# Tuning a minibinder against a Clostridium MORN repeat variant

The target, a MORN repeat variant from Clostridium: MKNKILDMKYVIENGIDYDKLESEMFTDKLIEPESEKGYTGLVYESVSENQISGYAYYRDGYIDGEHVHFHLNGNVRSVVYKKDSVADGVYKMWNEENILIEEGENRLGIRIKYRKYNIAGRLIEEKKEPTATELKHMKIRESREKNNNI

The starting binder: SEERARRFAERFKAEHPGRYRRAREQLRAARETGHDQAEVFRLVLPDPYREEEGPTDESDIIRAIE

Predicted structure:
């Protein structure tokens, strides 16, 4: 499943700079300064006037969808799918030379499987399933997620 | 070490200046109010840094940022 990476110019023109928003103290919830409502929309993080280090779409103050980061040279560094700012779904990471170095899947903030590659493209590490401890933590988090639908 | 922590903080600032500024603000507020700085640090750290193999001296990094 391939996701389209947004062009930086488009993101700057259609999103809001992270620095123009505030966050609730001791959280990562982004809010509009005047209304204090959770921000909904495209948010980007500037490095300089025409360069961003990343972007994500926010919904009510938290990331919902793909969270993209770039290397300083402009190449994609990572794409991480998130639900309510928690990593949940597929992810990929590249080095500065566009070489895939890791890919896998998160569930409720836990890397439940992944493959890591060296710069020659050879598999150097693989996790095929969560550990027993991770499965236990996942069940606790899944229980909390279910209760929030009450 | 303090030197590794300083280099980490400088890289964080250079690559994510807005998040760096926000991190400093929240970490200072946490220290002043007694809130757990390690917990705050983990909330404000960008994704690429959360999975890095590297410094285990979280408190040195927090000190370098604030």
């Amino acid at each position: 499943m391939k996701n389209k990476i947004l062009d930086m110019k488009y993101v700057i023109e259609n999103g809001i700079d992270y620095d123009k928003l505030e966050s609730e103290m001791f959280t990562d919830k982004l809010i509009e300064p005047e209304s204090e409502k959770g921000y909904t929309g495209l948010v980007y993080e500037s490095v300089s006037e025409n360069q961003i280090s990343g972007y994500a779409y926010y919904r009510d103050g938290y990331i919902d969808g793909e969270h993209v980061h770039f290397h300083l040279n402009g190449n994609v560094r990572s794409v991480v799918y998130k639900k309510d700012s928690v990593a949940d779904g597929v992810y990929k990471m590249w080095n500065e030379e566009n070489i895939l170095i890791e890919e896998g899947e998160n569930r409720l903030g836990i890397r439940i499987k992944y493959r890591k590659y060296n710069i020659a493209g050879r598999l150097i590490e693989e996790k095929k399933e969560p550990t027993a401890t991770e499965l236990k933590h996942m069940k606790i988090r899944e229980s909390r997620e279910k209760n929030n639908n009450i | 070490s303090e030197e590794r922590a300083r280099r980490f903080a400088e890289r964080f600032k250079a690559e994510h200046p807005g998040r760096y500024r926000r991190a400093r603000e929240q970490l200072r507020a946490a220290r002043e109010t007694g809130h757990d700085q390690a917990e705050v640090f983990r909330l404000v750290l960008p994704d690429p840094y959360r999975e890095e193999e590297g410094p285990t001296d979280e408190s040195d990094i927090i000190r370098a940022i604030e």

All structures and binding effects here were computed rather than measured, so however plausible, they remain predictions.

## Candidate 1

The binder received Ser1Gly, His35Arg and Val44Lys. Only His35, in a loop, had made steady contact, resting against target Phe26.

Predicted affinity was essentially unchanged, so the starting binder remained the working design. Arg35 kept that contact, while Lys44 in helix 3 lay against target Met25 and hydrogen-bonded to Ser23 and the nearby backbone. Binder Arg19 and Gln26 lost hydrogen bonds, perhaps offsetting the gains.

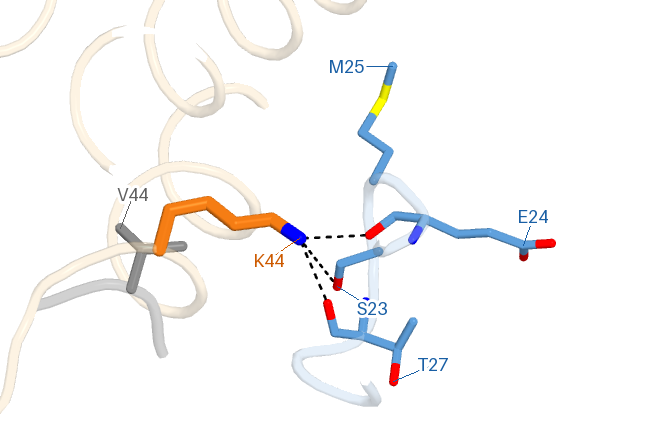
Val44Lys, with the old side chain in gray, the new one in orange, and target Ser23, Glu24, Met25 and Thr27 in blue. Each close-up shows one of several predicted models, with close polar atoms joined by dashes; only those that persist from model to model count as bonds in the text.

## Candidate 2

Gly18Asn, Arg19Met and Ala30Gly in helix 2 accompanied Asp47Lys in helix 4. Gly18 had grazed the target and Ala30 had touched its Phe26, while Arg19 and Asp47 had formed salt bridges with target Glu45 and Lys82, respectively.

The set was expected to reduce affinity sharply, and no reliable binding pose emerged. Removing both charge pairs and placing a lysine near target Lys82 was a plausible cause.

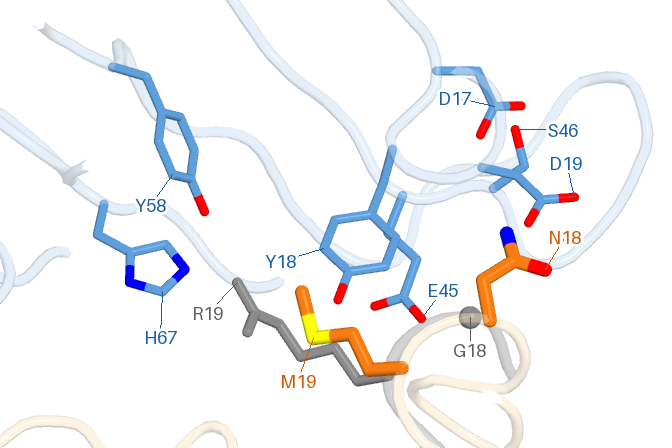
Arg19Met and Gly18Asn near target Tyr18, Asp19, Glu45 and Tyr58.

## Candidate 3

This candidate combined His16Tyr, Gln37Glu, Val44Lys and Glu66Leu. Only His16, in the loop after helix 1, had steadily engaged the target, hydrogen-bonding to its Glu45 and Ser53 and touching its His69.

The combination was expected to enhance affinity, and all four changes entered the working design. Tyr16 lay against target Ser53 and His69 and hydrogen-bonded to the latter, while Lys44 bonded to target Ser23 and the Thr27 backbone. Tyrosine's larger ring and hydroxyl may have suited this partly polar patch, though no change was tested alone.

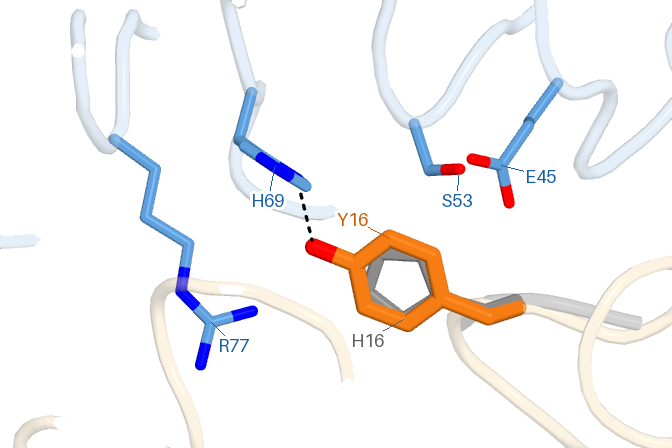
His16Tyr among target Glu45, Ser53, His69 and Arg77.

## Candidate 4

Next came Glu15Asp, Gln26Tyr and Pro46Asn. Glu15 in helix 1 had paired with target Arg77 and contacted Ser53 and Leu72. Binder Gln26 in helix 2 had bonded to the target backbone at Glu24 and Phe26, while binder Pro46 had only brushed target His69.

A large reduction in affinity was expected, and the binder could not be placed reliably. The shorter aspartate may have strained the salt bridge, or tyrosine may have crowded the target loop.

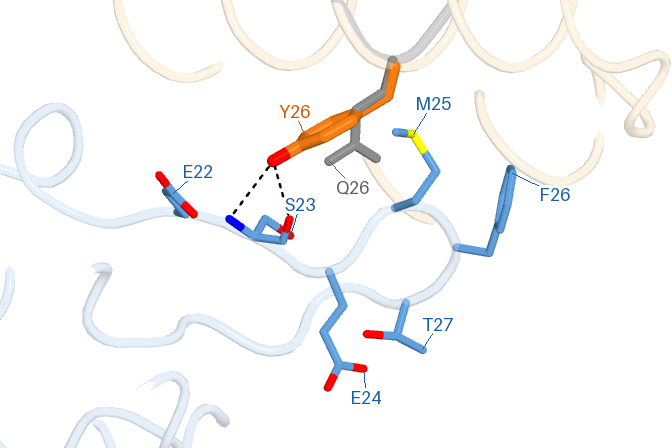
Gln26Tyr beside target residues Glu22 through Thr27.

## Candidate 5

Glu15Asp returned with Gly18Lys, His35Ser and Leu43Tyr. Glu15 had paired with target Arg77, and Gly18 had made only glancing contact. His35 had met target Phe26, and binder Leu43 had met target Thr27 and Asp28.

These changes were expected to reduce affinity greatly, leaving no trustworthy pose. Suspicion again fell on the shorter acid, although any of its companions could have contributed.

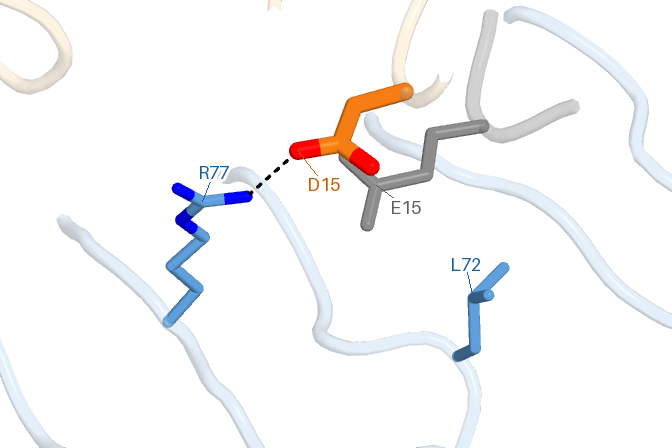
Glu15Asp with target Leu72 and Arg77.

## Candidate 6

Arg22Tyr, Gln26Tyr, His35Val and Leu43His all altered residues facing the target loop from Leu21 to Asp28. Binder Arg22 and Gln26 had hydrogen-bonded to its backbone, while His35 and Leu43 had rested against it.

Affinity was expected to fall steeply, and the pose was uncertain. Rigid rings may have been poor substitutes for flexible side chains able to reach backbone groups.

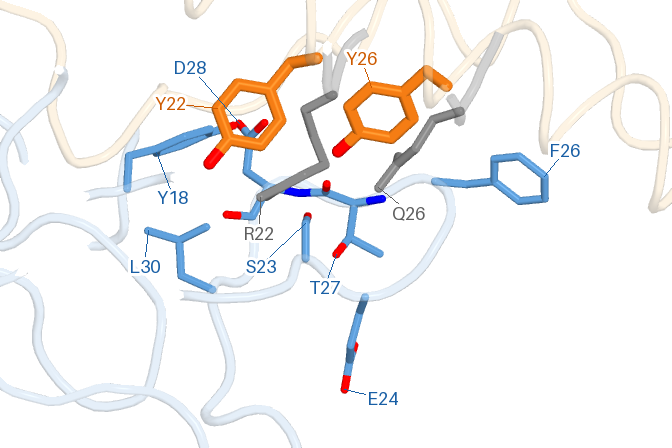
Gln26Tyr and Arg22Tyr, overlaid on the earlier pose, near target Tyr18, Ser23, Glu24 and Phe26.

## Candidate 7

The changes were Pro17Tyr, Gly18Tyr, Lys44Leu and Tyr49Trp. Pro17, at the start of helix 2, had touched target Val47, and Lys44 had bonded to target Ser23 and Thr27. The other two had made marginal contact.

This candidate was expected to reduce affinity. The binder's new Tyr18 reached the target's Tyr18 and Asp19, but binder Tyr17 found no steady partner and Arg21 lost its salt bridge to target Asp19. Leucine's side chain cannot donate lysine's hydrogen bonds, which may have added to the cost.

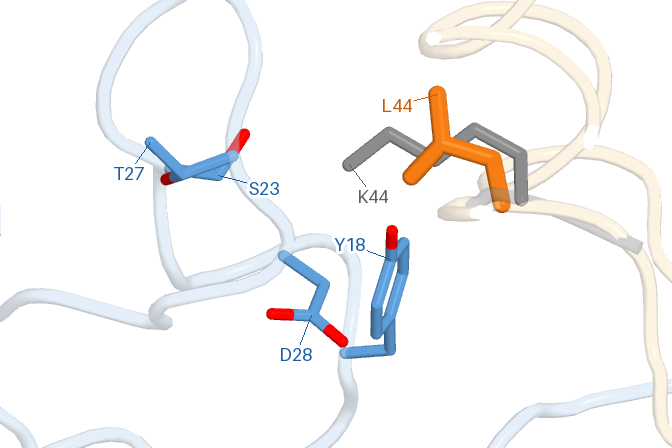
Lys44Leu near target Tyr18, Ser23, Thr27 and Asp28.

## Candidate 8

Ala29Ser and Ala30Gly were joined by Glu51Lys and Glu52His in helix 4. The alanines had contacted the target's Met25–Phe26 patch. Glu51 had paired with target Arg111, and Glu52 had skimmed target Arg77.

Reduced affinity was expected. Ser29 and Gly30 scarcely reached the patch, and Lys51 and His52 held no steady contact. Poorer hydrophobic contact and a reversed charge near target Arg111 were both likely costs.

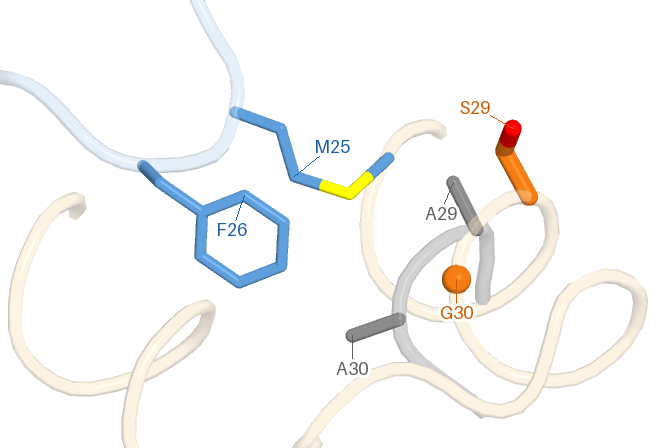
Ala29Ser and Ala30Gly opposite target Met25 and Phe26.

## Candidate 9

This candidate carried Tyr16His, Pro17Ser, Gly18Ile and Arg22Phe. Tyr16 had engaged target Ser53 and His69, Pro17 had touched target Val47, and Gly18 had made little contact. Arg22 had lain along target Tyr18 and bonded to the Leu21 backbone.

Together they were expected to reduce affinity severely. With no dependable pose, the cause stayed unclear, though several neighboring contact residues had been replaced at once.

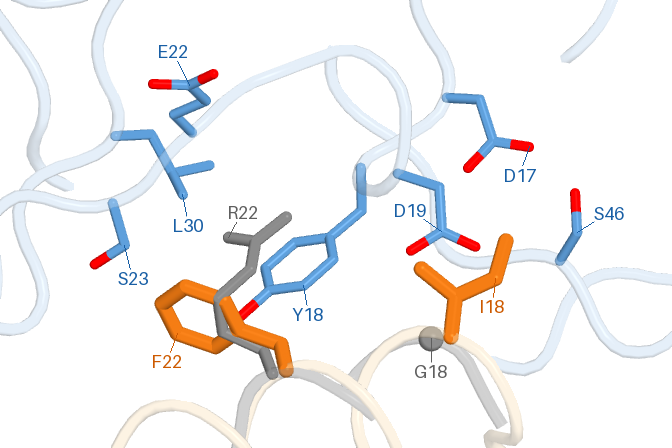
Arg22Phe and Gly18Ile, overlaid on the earlier pose, near target Tyr18, Asp19, Glu22 and Ser23.

## Candidate 10

Glu15Leu, Arg21Lys, Gln26Arg and Lys44Thr came together. Glu15 and Arg21 had formed salt bridges with target Arg77 and Asp19, respectively, and the other two had bonded to the target loop's backbone.

The expected result was much lower affinity. Leu15 kept its backbone hydrogen bond to target Ser53 and still touched Leu72, and binder Arg26 bonded to target Ser23 and Glu24. However, both salt bridges disappeared and Thr44 had no steady partner, suggesting that the remaining contacts could not compensate.

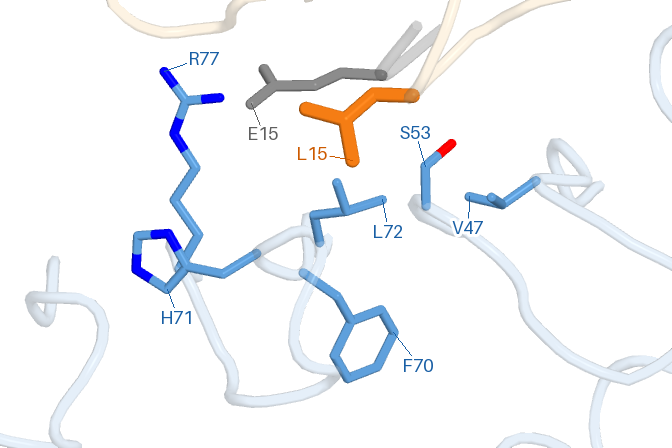
Glu15Leu among target Ser53, Leu72 and Arg77.

## Candidate 11

Here the changes were His35Arg, Leu43Ala and Glu51Asp. His35 had touched target Phe26, Leu43 in helix 3 had met target Thr27 and Asp28, and Glu51 had paired with target Arg111.

Enhanced affinity was expected, and all three joined the working design. Arg35 and Ala43 both contacted target Phe26, Asp51 kept the salt bridge, and binder Arg19 gained one with target Asp28. The smaller alanine may have made room for that pairing, but its contribution was not isolated.

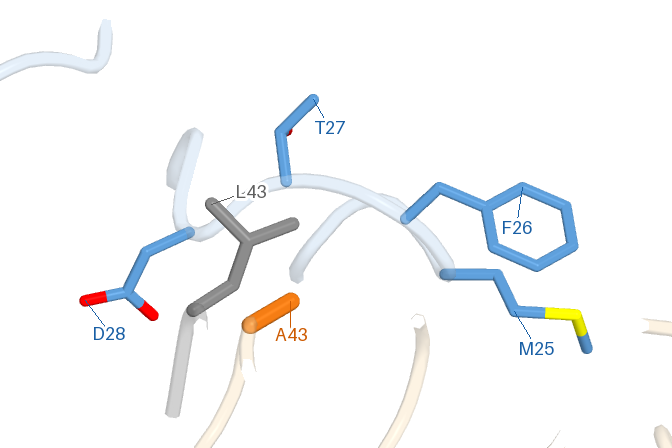
Leu43Ala beside target Met25, Phe26, Thr27 and Asp28.

## Candidate 12

Arg4Glu, Glu39Ala and Arg63Glu followed. The arginines, in helices 1 and 5, had lacked steady contacts, while Glu39 in helix 3 had touched target Phe26.

Affinity was expected to stay about level, and the working design was kept. Ala39 still reached the target ring and neither new glutamate engaged the target, suggesting that these charges mattered little.

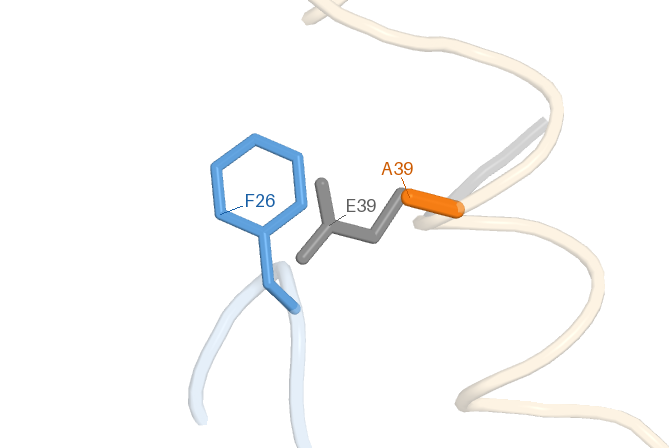
Glu39Ala next to target Phe26.

## Candidate 13

Tyr16Arg was combined with Glu39Trp, Asp47Trp and Pro48Trp. Tyr16 and Pro48 had both contacted target His69, Glu39 had met target Phe26, and Asp47 had bonded to target His67 and Lys82.

The set was expected to reduce affinity substantially. Arg16 paired with target Glu45, and Trp47 and Trp48 reached target Met93, while Trp39 lost contact. The added bulk apparently could not make up for the lost tyrosine ring and aspartate bonds.

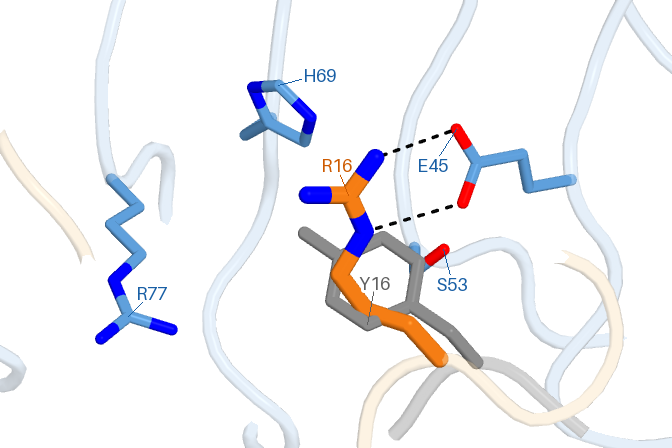
Tyr16Arg among target Glu45, Ser53, His69 and Arg77.

## Candidate 14

Tyr16His, Ala43Leu and Asp51Glu restored three starting residues. Tyr16 had lain across target Glu45, Ser53 and His69. Ala43 had touched target Phe26 and Thr27, and Asp51 had paired with target Arg111.

A steep drop in affinity was expected. His16 bonded to target Glu45 and Ser53 but left His69. Binder Leu43 missed target Phe26, while Glu51 retained the salt bridge. The lost contacts pointed tentatively to positions 16 and 43.

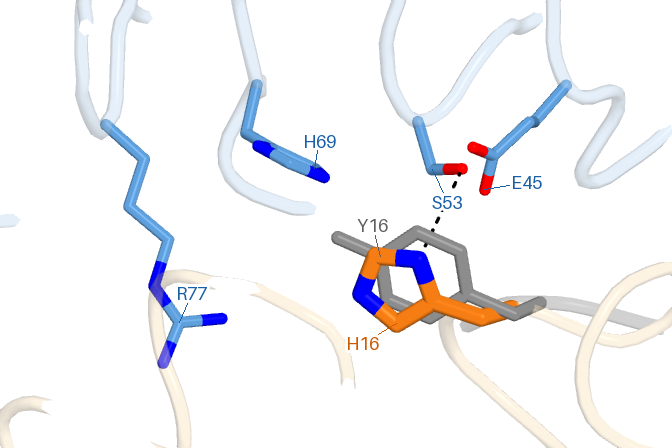
Tyr16His with target Glu45, Ser53, His69 and Arg77.

## Candidate 15

This candidate introduced Arg19Asn, Gln26Val, Ala29Glu and Asp47His. Arg19 had bridged target Asp28 and Glu45, and Asp47 had paired with target Lys82. Gln26 had bonded to the target's Ser23 backbone, and Ala29 had brushed target Met25.

Greatly reduced affinity was expected, with no reliable pose. As in candidate 2, losing the charges at binder positions 19 and 47 offered a likely explanation.

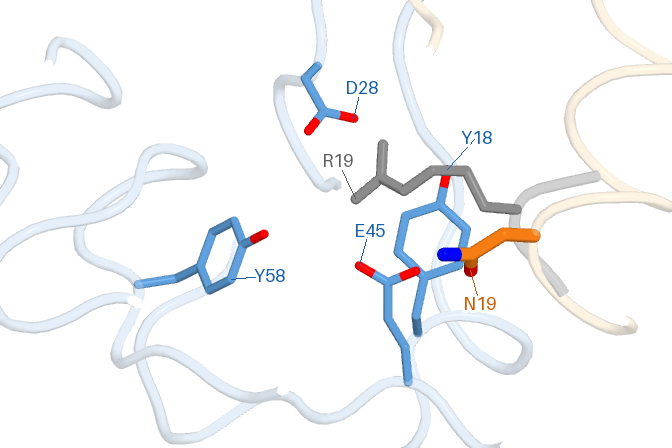
Arg19Asn, overlaid on the earlier pose, with target Tyr18, Asp28, Glu45 and Tyr58.

## Candidate 16

Tyr16His appeared with Gln26Glu and Arg35Asn. The old residues had contacted the target's His69 patch, Ser23 backbone and Phe26, respectively.

The trio was expected to reduce affinity sharply. Yet His16 still touched target His69, Glu26 bonded to target Ser23, and Asn35 met target Met25 and Phe26. Losing tyrosine's hydrogen bond and broader contact may have mattered, but the contacts did not fully explain so large an effect.

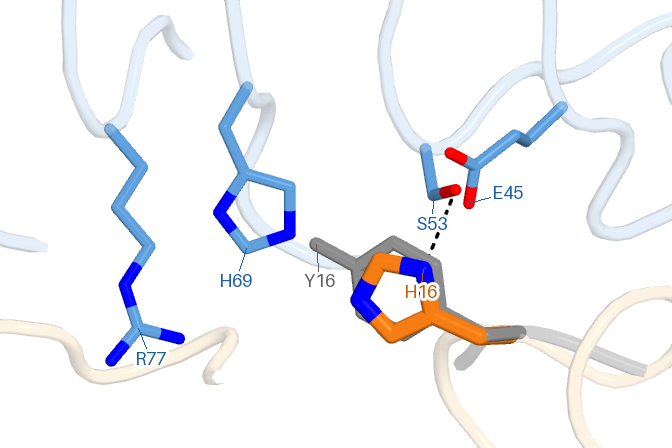
Tyr16His beside target Glu45, Ser53, His69 and Arg77.

## Candidate 17

Next were Tyr16Lys, Ala29Phe and Val40Ile. Tyr16 had covered the target's His69 patch, Ala29 had grazed target Met25, and Val40 in helix 3 had touched target Met25 and Phe26.

Affinity was expected to be far lower. Phe29 and Ile40 both contacted the hydrophobic patch, while Lys16 bonded to target His69 without tyrosine's packing. This hinted that a hydrogen bond alone was insufficient there.

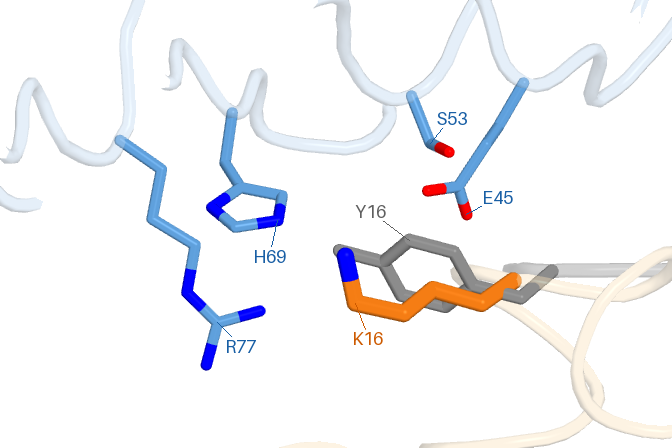
Tyr16Lys among target Glu45, Ser53, His69 and Arg77.

## Candidate 18

Glu15Ala, Glu39Met and Lys44His were tried together. Glu15 had engaged target Ser53, Leu72 and Arg77, Glu39 had touched target Phe26, and Lys44 had bonded to the target backbone at Glu24, Met25 and Thr27.

These changes were expected to reduce affinity. Ala15 kept only its backbone bond, Met39 had no steady contact, and His44 hardly reached the target. The missing salt bridge and histidine's shorter reach probably contributed.

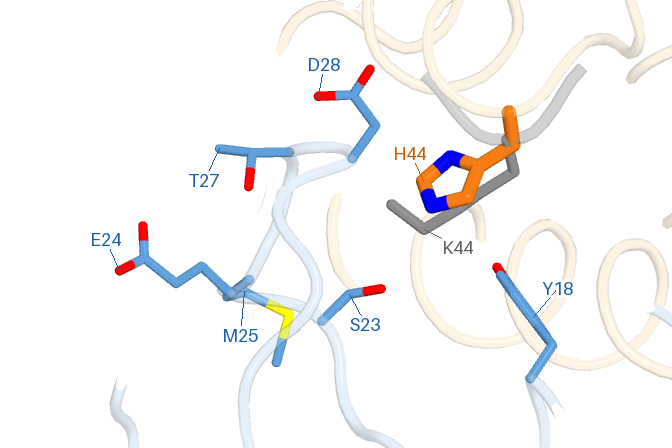
Lys44His near target Ser23, Glu24, Met25 and Thr27.

## Candidate 19

Tyr16His, Gln26Glu and Arg35Asn returned with Pro48Asp. The first three positions had contacted target His69, Ser23 and Phe26, respectively, and Pro48 in helix 4 had rested on target His69 and Arg77.

A large reduction in affinity was expected. His16 bonded to target His69, but Asp48 had no steady partner, and binder Glu15 and Pro17 lost packing contacts, suggesting a shifted fit. Candidate 16 had shown a large predicted loss without Pro48Asp, leaving that change's own cost unclear.

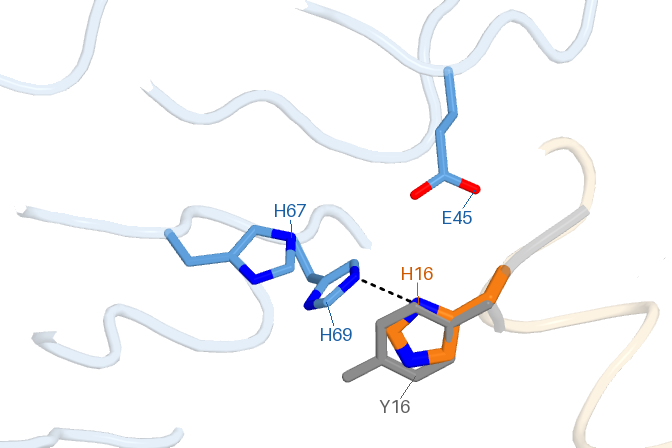
Tyr16His, with the old binder overlaid on the new pose, near target Glu45, His67 and His69.

## What this target wants from a binder

Candidate 11 was the best design overall, with predicted affinity far above the start. It carried His16Tyr, His35Arg, Gln37Glu, Leu43Ala, Val44Lys, Glu51Asp and Glu66Leu.

Its sequence: SEERARRFAERFKAEYPGRYRRAREQLRAARETGRDEAEVFRAKLPDPYRDEEGPTDESDIIRAIL

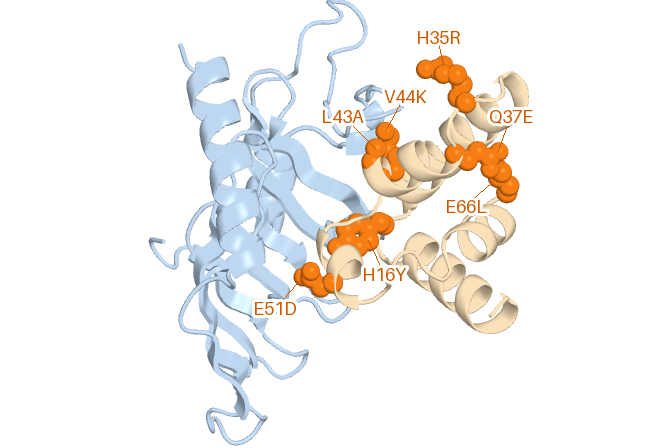
The final complex, with the target in pale blue, the binder in pale orange and side chains that differ from the start as orange spheres.

The predictions favored matched charges across the interface. Binder Glu15, Asp47 and Asp51 met target Arg77, Lys82 and Arg111, respectively. Binder Arg19 paired with target Asp28 and Glu45, and binder Arg21 with target Asp19. They also favored tyrosine at position 16, combining broad packing with a hydrogen bond to target His69, supported by the compact binder Pro17 and Pro48.

Along the target's Leu21–Asp28 loop, the favored binder offered flexible hydrogen-bond donors to the backbone: Arg22, Gln26 and Lys44. Its Arg35, Glu39, Val40 and small Ala43 gathered around target Phe26, with alanine also tolerated at position 39.

Because changes always came in groups, these preferences remained inferences. The predictions disfavored sets that removed or reversed paired charges, shortened binder Glu15, replaced Tyr16 with histidine, lysine or arginine, or put bulky aromatic rings at binder positions 22, 26, 47 or 48.